A protein surface that mixes oily side chains with charged and polar groups poses a double problem: a binder must cover the hydrophobic parts while compensating the polar ones for the water they lose. The site considered here, on a bacterial EthD family reductase, is such a surface, and the binder is a nanobody (VHH).

Target sequence: MTISSRFLFSAAMDVTPDREKLFHEVYDTEHIPLILQVPGVVSATRFAVQPFSMVLGGERKTMDPQGAPRFHALYELESPDVLLSEAFAKAVDQGRWPGQVRPHTSNRRHLMLKRLP

Starting nanobody: EVQLVESGGGVVQPGGSLRLSCAASGFTGRIAMTAWYRQAAGIERELIASIFGGGYIEYVDSVKGRFTISRDNSENTMYLQMNSLRAEDTGLYYCARVEVGDTFKGYWGQGTLVTVSS

Co-folded model of the target and the binder:
């Protein structure tokens, strides 16, 4: 995976366990596809937090996620202003996401990342 | 090399019908969504009909019962059957598709013009 855009929008959240299957289904089959049609949205990829350990100073250490949201969607954008557009506002409210998924999500930690020179 | 090419637009009287086609080529990944959008003069493109990856189909309220989206078995061509056309249906009609490879990516055609006038 190569990131070529200046801006990477990270949409991160948790979902209740009883809606987790629906969350993934609607995200991949409706929500992301609709968002991809918004002018200035270049690509999207989803990740889940993975427990891990690393060797630091010769010692194996297990890394604490410190309450970070479990699920991260990364969008390449042409500009942060894409998120203010009418097209974006409509796209995020279409399909089953707003009624059946969004109310069961929490712990939002959304970030806009600008690629450094 | 990815292309979406719309055809079938034209001039039609109110109450008439048109069938739009969208020919897709150059796609190598799984198709997550196919859709039709329209753009009237001075207005942003609006989603009017979609087939989502799970086969779920959705229409905007203004076209329900009048328009039908479909695709052939190869998914190389999709269609929009438009019946009972009204003056407010006039606009450029765009075919759109979202493909999944390493990431999700969206694509548009160039549009085909539909004019509904007496």
């Amino acid at each position: 995976m190569t990131i070529s855009s200046r801006f990477l929008f990270s949409a991160a959240m948790d979902v209740t366990p009883d809606r987790e299957k629906l969350f993934h289904e609607v995200y991949d089959t409706e929500h992301i596809p609709l968002i991809l049609q918004v002018p200035g949205v270049v690509s999207a990829t989803r990740f889940a937090v993975q427990p891990f350990s690393m060797v630091l100073g010769g010692e194996r250490k297990t890394m604490d996620p410190q309450g970070a949201p479990r699920f991260h969607a990364l969008y390449e954008l042409e500009s942060p202003d894409v998120l203010l557009s009418e097209a974006f506002a409509k796209a995020v409210d279409q399909g089953r996401w707003p009624g059946q998924v969004r109310p069961h999500t929490s712990n939002r930690r959304h970030l806009m990342l600008k690629r450094l020179p | 090399e990815v292309q979406l090419v719309e055809s079938g637009g034209g001039v039609v009287q109110p109450g008439g019908s048109l069938r739009l086609s969208c020919a897709a080529s150059g796609f190598t990944g799984r198709i997550a969504m196919t859709a039709w959008y329209r753009q009237a003069a001075g207005i942003e493109r609006e989603l009017i009909a979609s087939i989502f990856g799970g086969g779920y189909i959705e229409y905007v309220d203004s076209v329900k019962g009048r328009f039908t989206i479909s695709r052939d078995n190869s998914e190389n061509t999709m269609y929009l059957q438009m019946n009972s056309l009204r003056a407010e249906d006039t606009g450029l009609y765009y075919c759109a598709r979202v493909e999944v490879g390493d990431t999700f990516k969206g694509y548009w055609g160039q549009g085909t013009l539909v004019t509904v006038s007496s």

All structures and effects on binding described here are computed predictions, not laboratory measurements. Residues are numbered sequentially along each chain, without an antibody numbering scheme. Each candidate is compared with its parent, the best design up to that point.

## Candidate 1: F52H

Does F52H, in CDR2, give the nanobody better affinity than the starting design has? Yes, far better predicted affinity.

Phenylalanine rests against target T29, E30 and L34. Histidine keeps those contacts and adds a hydrogen bond to the T29 backbone, so a compact polar ring seems to suit this spot. Elsewhere, binder Y56 meets target E30 and R96, and binder E58 bonds to the target G95 backbone, while binder T103 loses its hydrogen bonds to target A44 and T45. F52H is carried forward.

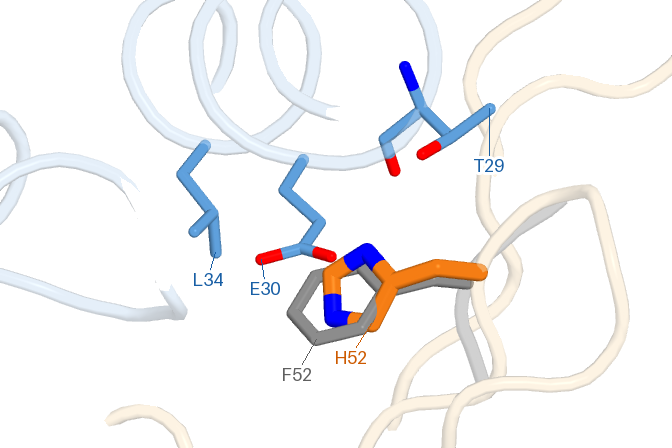
F52H beside target T29, E30 and L34, with the old side chain in gray, the new one in orange and target residues in blue. The close-ups each come from a single predicted structure, whose polar contacts are dashed; the text follows the consensus of the predictions, so the two can differ.

## Candidate 2: T103L

If the T103L variant were built, would it beat the parent at binding the target? Probably not; they are predicted to be about even.

In the parent, this CDR3 threonine lies against target M1. Leucine reaches target S43 and T45 as well, but laying hydrocarbon against these small polar residues apparently earns little. Threonine stays.

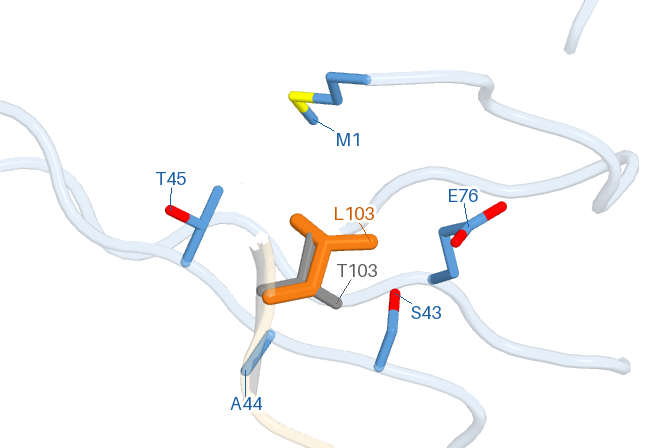
T103L with target M1, S43, A44, T45 and E76.

## Candidate 3: Y56N

Does Y56N enhance binding to the target? No, it is predicted to reduce binding.

The CDR2 tyrosine leans on target E30 and R96. The shorter asparagine only grazes E30, and the hydrogen bond from binder E58 to the target G95 backbone disappears too. A likely reading is that this position needs enough reach to engage the charged pair. The parent is kept.

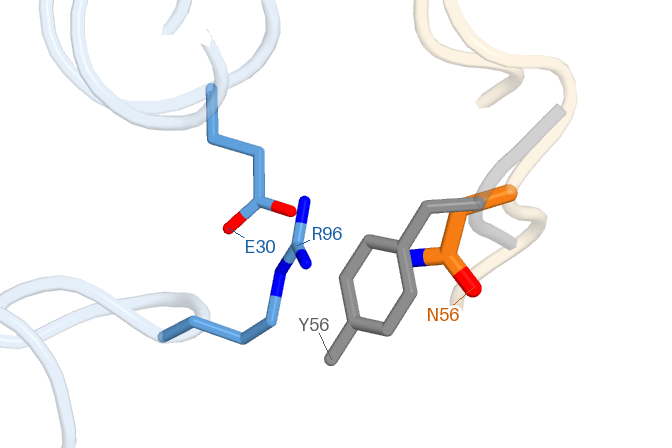
Y56N opposite target E30 and R96.

## Candidate 4: D102S

Does D102S give better affinity than the parent has? No, the computed affinity is about equal.

Aspartate and serine at this CDR3 position both make only glancing contact with target T45, so removing the charge probably matters little to the interface. Binder K105 loses its contact with target S43 at no evident cost. The substitution is not adopted.

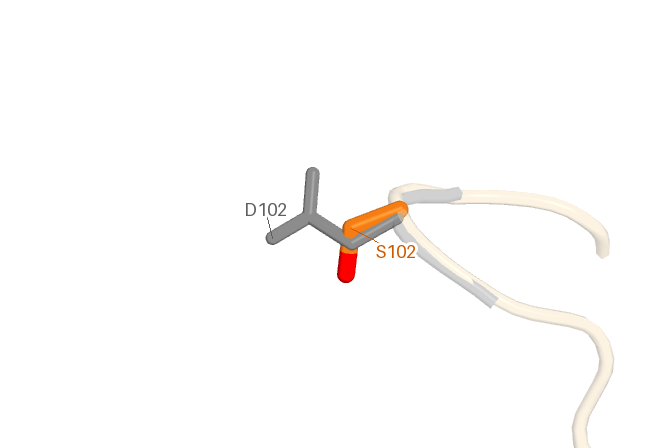
D102S, with no target residue near enough to be drawn.

## Candidate 5: H52Y

Would an H52Y variant, once built, outdo the parent at binding? Probably not; it is predicted to fall far short.

Binder H52 sits against target T29, E30 and L34 and hydrogen-bonds to the T29 backbone. With tyrosine, the nanobody cannot be placed reliably, so there are no new contacts to interpret. Since phenylalanine also does much worse than histidine, the smaller ring and the placement of its polar atoms may both matter. Histidine stays.

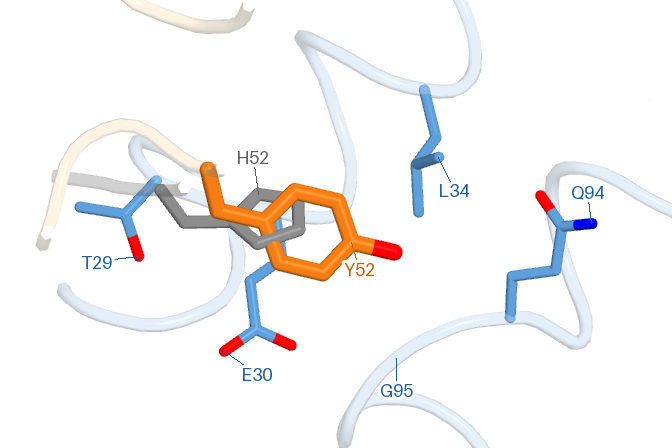
H52Y among target T29, E30, L34, Q94 and G95.

## Candidate 6: F104L

Does F104L strengthen binding? No, modelled binding is weaker.

F104, in CDR3, nestles among target D28, I32, L36 and A44, and its backbone hydrogen-bonds to that of A44. Leucine retains only I32 and L36 and lacks the backbone bond, while binder K105 loses contact with target S43. Hydrophobic character alone seems insufficient without the broad, flat ring. The parent keeps F104.

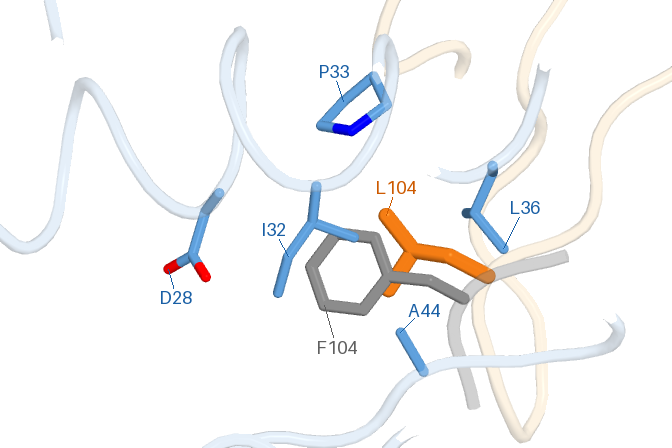
F104L with target D28, I32, P33, L36 and A44.

## Candidate 7: F104W

Does F104W improve on the parent's affinity? No, the predicted affinity is poorer.

Tryptophan preserves the backbone bond to target A44 and the contacts with D28, I32 and A44, but trades target L36 for P33. A new hydrogen bond from the backbone of binder R97 to target Q37 does not make up the difference. The larger ring presumably fits this patch less well, and phenylalanine remains.

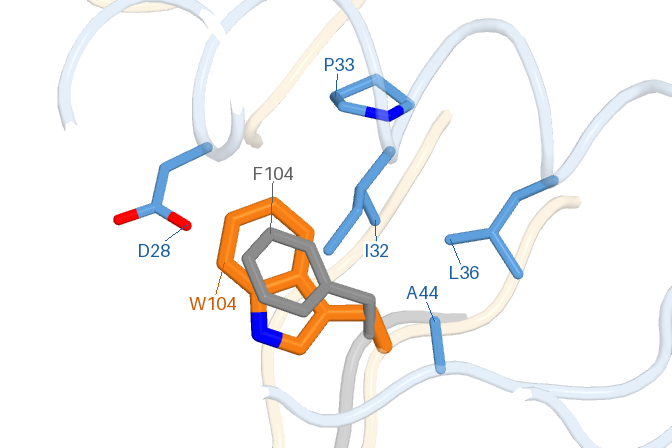
F104W against target D28, I32, P33, L36 and A44.

## Candidate 8: A96S

Assuming A96S were built, would it bind better than the parent? Probably not; the two are expected to be roughly level.

Binder A96, at the base of CDR3, just brushes target Q37, and serine does the same. The added hydroxyl finds no hydrogen-bond partner on the target, which may be why it brings nothing. Alanine is retained.

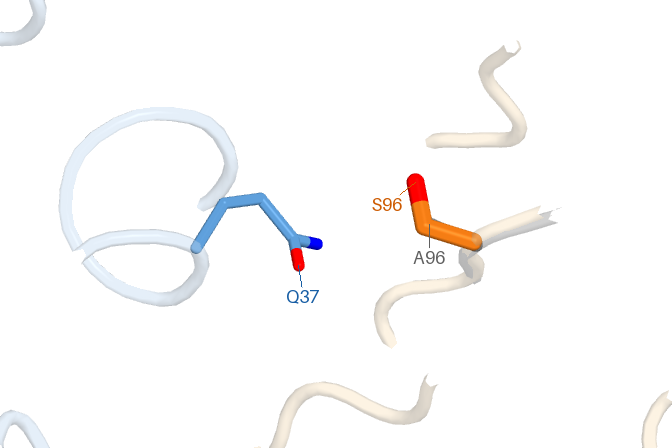
A96S near target Q37.

## Candidate 9: R97K

Does R97K enhance binding? No, predicted binding is essentially unaltered.

This CDR3 substitution keeps the positive charge while replacing a guanidinium group with an amine. Both residues have only marginal contact with target Q37, so the target probably has little means of telling them apart. The parent stands.

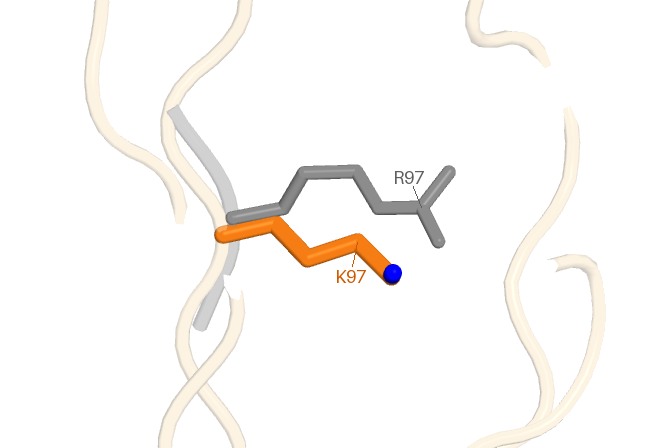
R97K, with no target residue close enough to show.

## Candidate 10: G106Y

Does G106Y give the nanobody higher affinity than the parent? No, its computed affinity is far poorer.

The CDR3 glycine skims target L36 and Q37. Tyrosine presses against both, and against target P33, whose backbone it hydrogen-bonds. Binder R30 also gains a salt bridge to target D28, and binder E44 no longer sits near the like charge of target E86. Against this, binder M33 in CDR1 loses target L34 and Q37.

These mostly attractive changes do not explain so large a drop. Perhaps the loop needs glycine's small size or backbone freedom. Glycine stays.

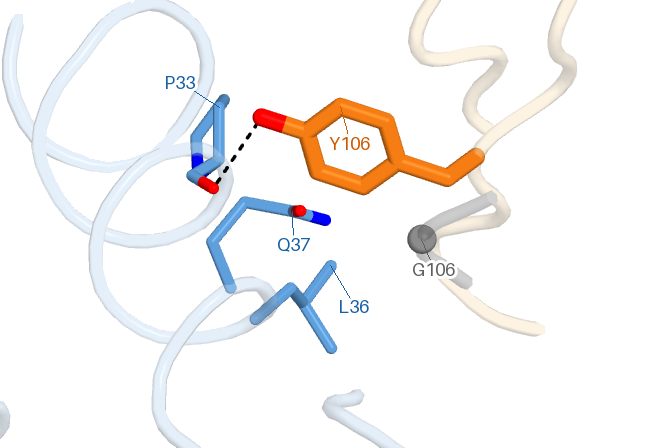
G106Y alongside target P33, L36 and Q37.

## Candidate 11: A96I

If A96I were made, would it beat the parent at binding? Probably not; the prediction puts them about even.

Isoleucine, like alanine, hardly reaches target Q37, but contacts shift elsewhere. Binder T103 regains hydrogen bonds to target T45 and the A44 backbone, while binder M33, H52 and V98 lose target Q37, L34 and L36, respectively. The gains and losses may cancel. A96I is not carried forward.

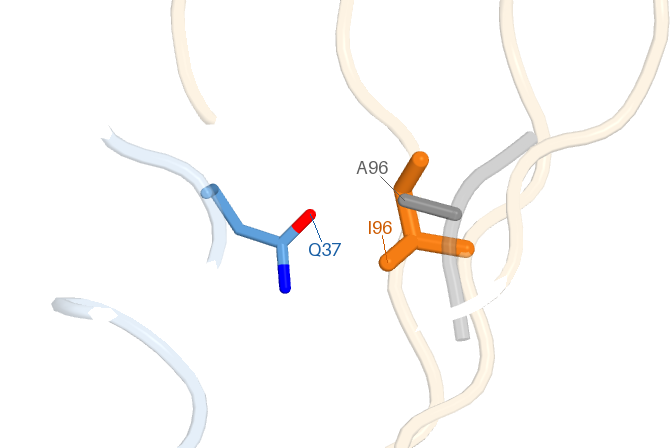
A96I next to target Q37.

## Candidate 12: Y56R

Does Y56R enhance binding to the target? Yes, it is predicted to enhance binding.

Where tyrosine simply rests on target E30 and R96, arginine forms a salt bridge with E30 and still lies along R96. The new ion pair appears to outweigh both the nearby like charge of R96 and the loss of contacts elsewhere: binder M33 with target Q37, and the hydrogen bond from binder E58 to the target G95 backbone. The parent now carries F52H+Y56R.

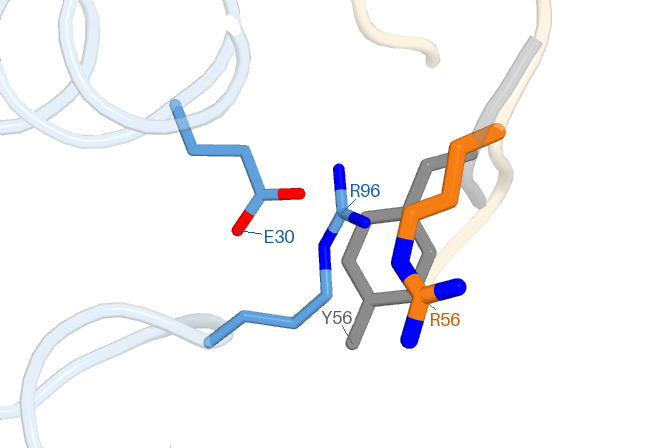
Y56R facing target E30 and R96.

## Candidate 13: K105R

Does K105R give better affinity than the new parent has? No, the modelled affinity is about the same.

Lysine and arginine at this CDR3 position both lie against target S43. Each is long and positively charged, and arginine's extra hydrogen-bonding capacity finds no use on the target. Lysine is kept.

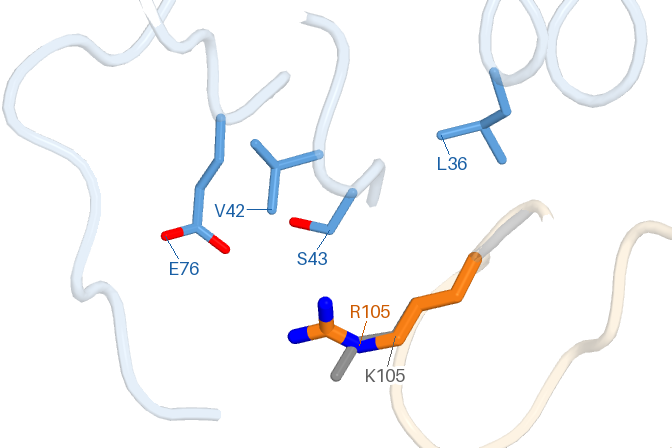
K105R with target L36, V42, S43 and E76.

## Candidate 14: F104R

Were F104R built, would it bind more tightly than the parent? Probably not; it is expected to fall far behind.

Phenylalanine's contacts with target D28, I32, L36 and A44 give way to faint ones with L36, V42 and S43. The backbone bond to A44 is gone, and binder T103 parts from target M1. A largely hydrophobic patch is presumably a poor home for a charged group, even with an aspartate nearby. F104 stays.

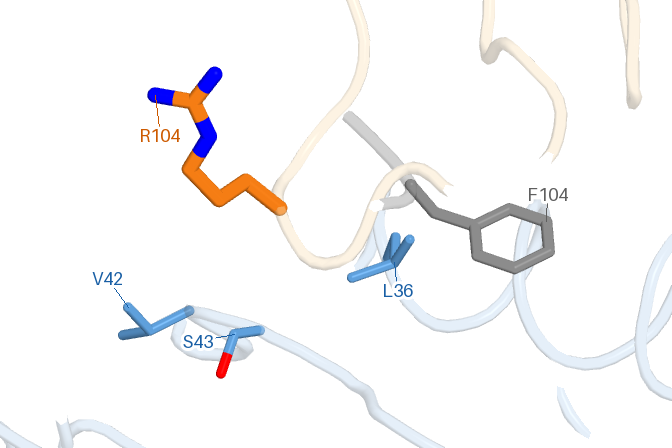
F104R near target L36, V42 and S43, with the old binder laid onto the new pose.

## Candidate 15: T103F

Does T103F improve binding? No, it greatly reduces predicted binding.

Phenylalanine keeps threonine's contact with target M1 and adds target S43, so the contacts do not account for the result. Leucine is tolerated here in an earlier parent, which hints that the rigid bulk of the ring is more troublesome than the missing hydroxyl. Threonine remains.

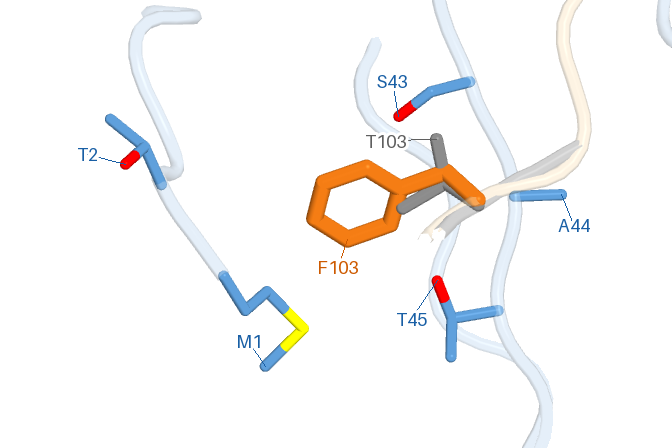
T103F among target M1, T2, S43, A44 and T45.

## Candidate 16: G106K

Does G106K raise affinity above the parent's? No, the predicted affinity is poorer.

In place of glycine's light contact with target L36 and Q37, lysine lies against L36 and hydrogen-bonds to the backbones of target L36 and V41. The like-charge pairing of binder E44 and target E86 also goes. However, binder T103 loses target M1, and binder F104 no longer rests against target A44. As with tyrosine, a large side chain here seems to gain its contacts at the expense of others. Glycine is kept.

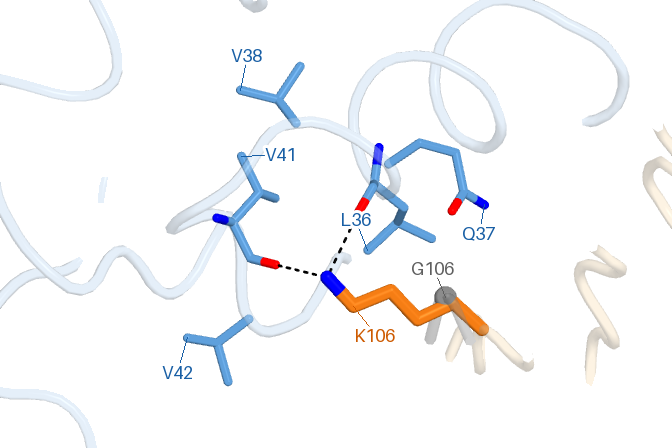
G106K beside target L36, Q37, V38, V41 and V42.

## Candidate 17: Y107T

Assuming Y107T were built, would it surpass the parent at binding? Probably not; it is predicted to fall far short.

This CDR3 tyrosine has only slight contact with target Q37, yet the threonine variant yields no dependable bound arrangement. Direct contacts do not explain that. The ring may support the loop's own shape in a way that a short, branched residue cannot. Tyrosine stays.

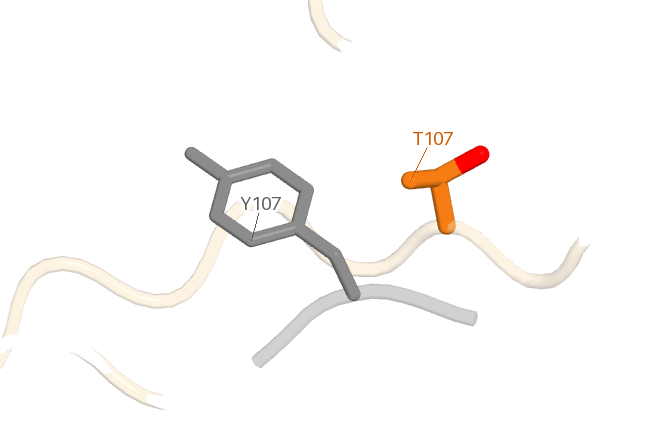
Y107T laid onto the earlier design's pose, with no target residue near enough to be drawn.

## Candidate 18: V98L

Does V98L enhance binding? No, computed binding drops sharply.

Valine in CDR3 fits against target P33 and L36. Leucine is also hydrophobic and only one carbon larger, but the variant's position on the target becomes too uncertain to read contacts from. One possibility is that the space is tight and suits valine's shorter, beta-branched shape. The parent is unchanged.

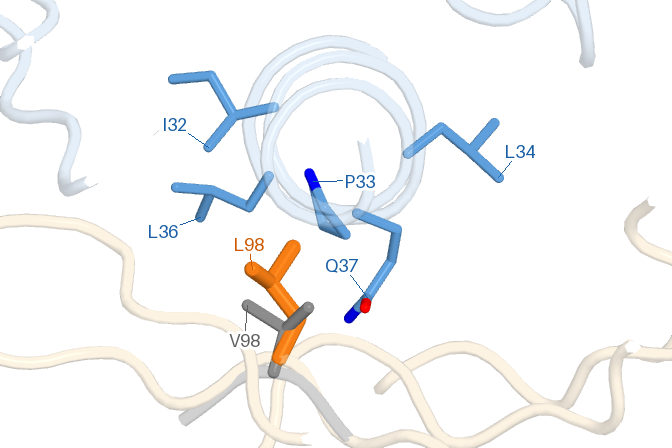
V98L laid onto the earlier design's pose, with target I32, P33, L34, L36 and Q37.

## Candidate 19: R56D

Does R56D give better affinity than the parent has? No, far poorer predicted affinity.

Reversing the charge swaps the partners: aspartate forms a salt bridge with target R96 and sits near the like charge of target E30. Each version thus has an attraction and a repulsion, but aspartate lacks arginine's long contact along R96. Together with the asparagine result, this suggests that reach matters, and perhaps that E30 is the more useful partner. Arginine stays.

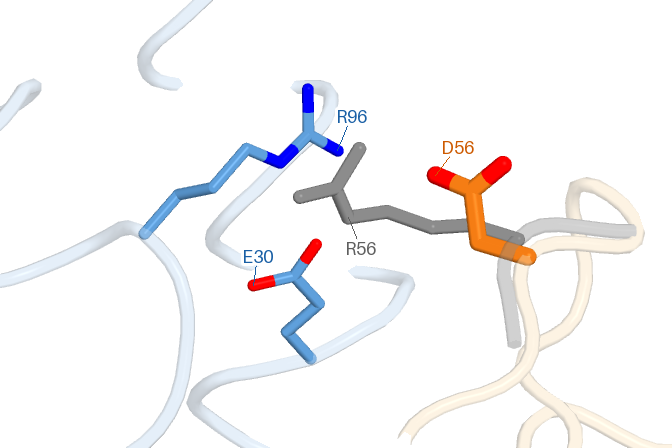
R56D opposite target E30 and R96.

## What the target asks of a binder

The best design overall is F52H+Y56R, predicted to bind far better than the starting nanobody, with moderate confidence in its modelled interface.

Final nanobody: EVQLVESGGGVVQPGGSLRLSCAASGFTGRIAMTAWYRQAAGIERELIASIHGGGRIEYVDSVKGRFTISRDNSENTMYLQMNSLRAEDTGLYYCARVEVGDTFKGYWGQGTLVTVSS

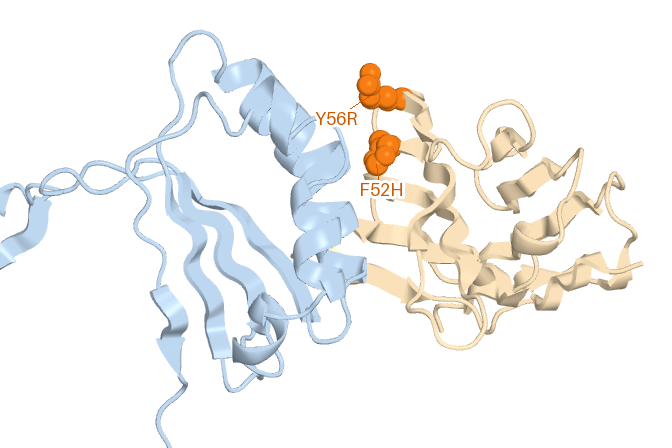
The whole final complex, with the target in pale blue, the binder in pale orange and the side chains that differ from the start as orange spheres.

In CDR2, the predictions favor polar residues of particular shapes. At binder position 52 they prefer histidine, which covers target T29, E30 and L34 and bonds to the T29 backbone, over phenylalanine or tyrosine. At 56 they prefer a long, positive side chain that pairs with target E30, and disfavor short asparagine and aspartate.

In CDR3, they favor closely fitted hydrophobic residues: valine at 98 against target P33 and L36, and phenylalanine at 104 against target I32, L36 and A44, with its backbone hydrogen bond intact. Glycine at 106 and tyrosine at 107 are worth keeping despite their sparse contacts. Binder M33, Y37, L47 and W108 also contribute contacts, but no candidate varies them.

The substitutions tried at binder positions 96, 97, 102 and 105 make little predicted difference. The changes to avoid are extra bulk at 98 or 106, phenylalanine at 103, and a smaller, larger or charged replacement at 104. On this surface, the predictions favor side chains that fit the existing interface over ones that merely add contacts.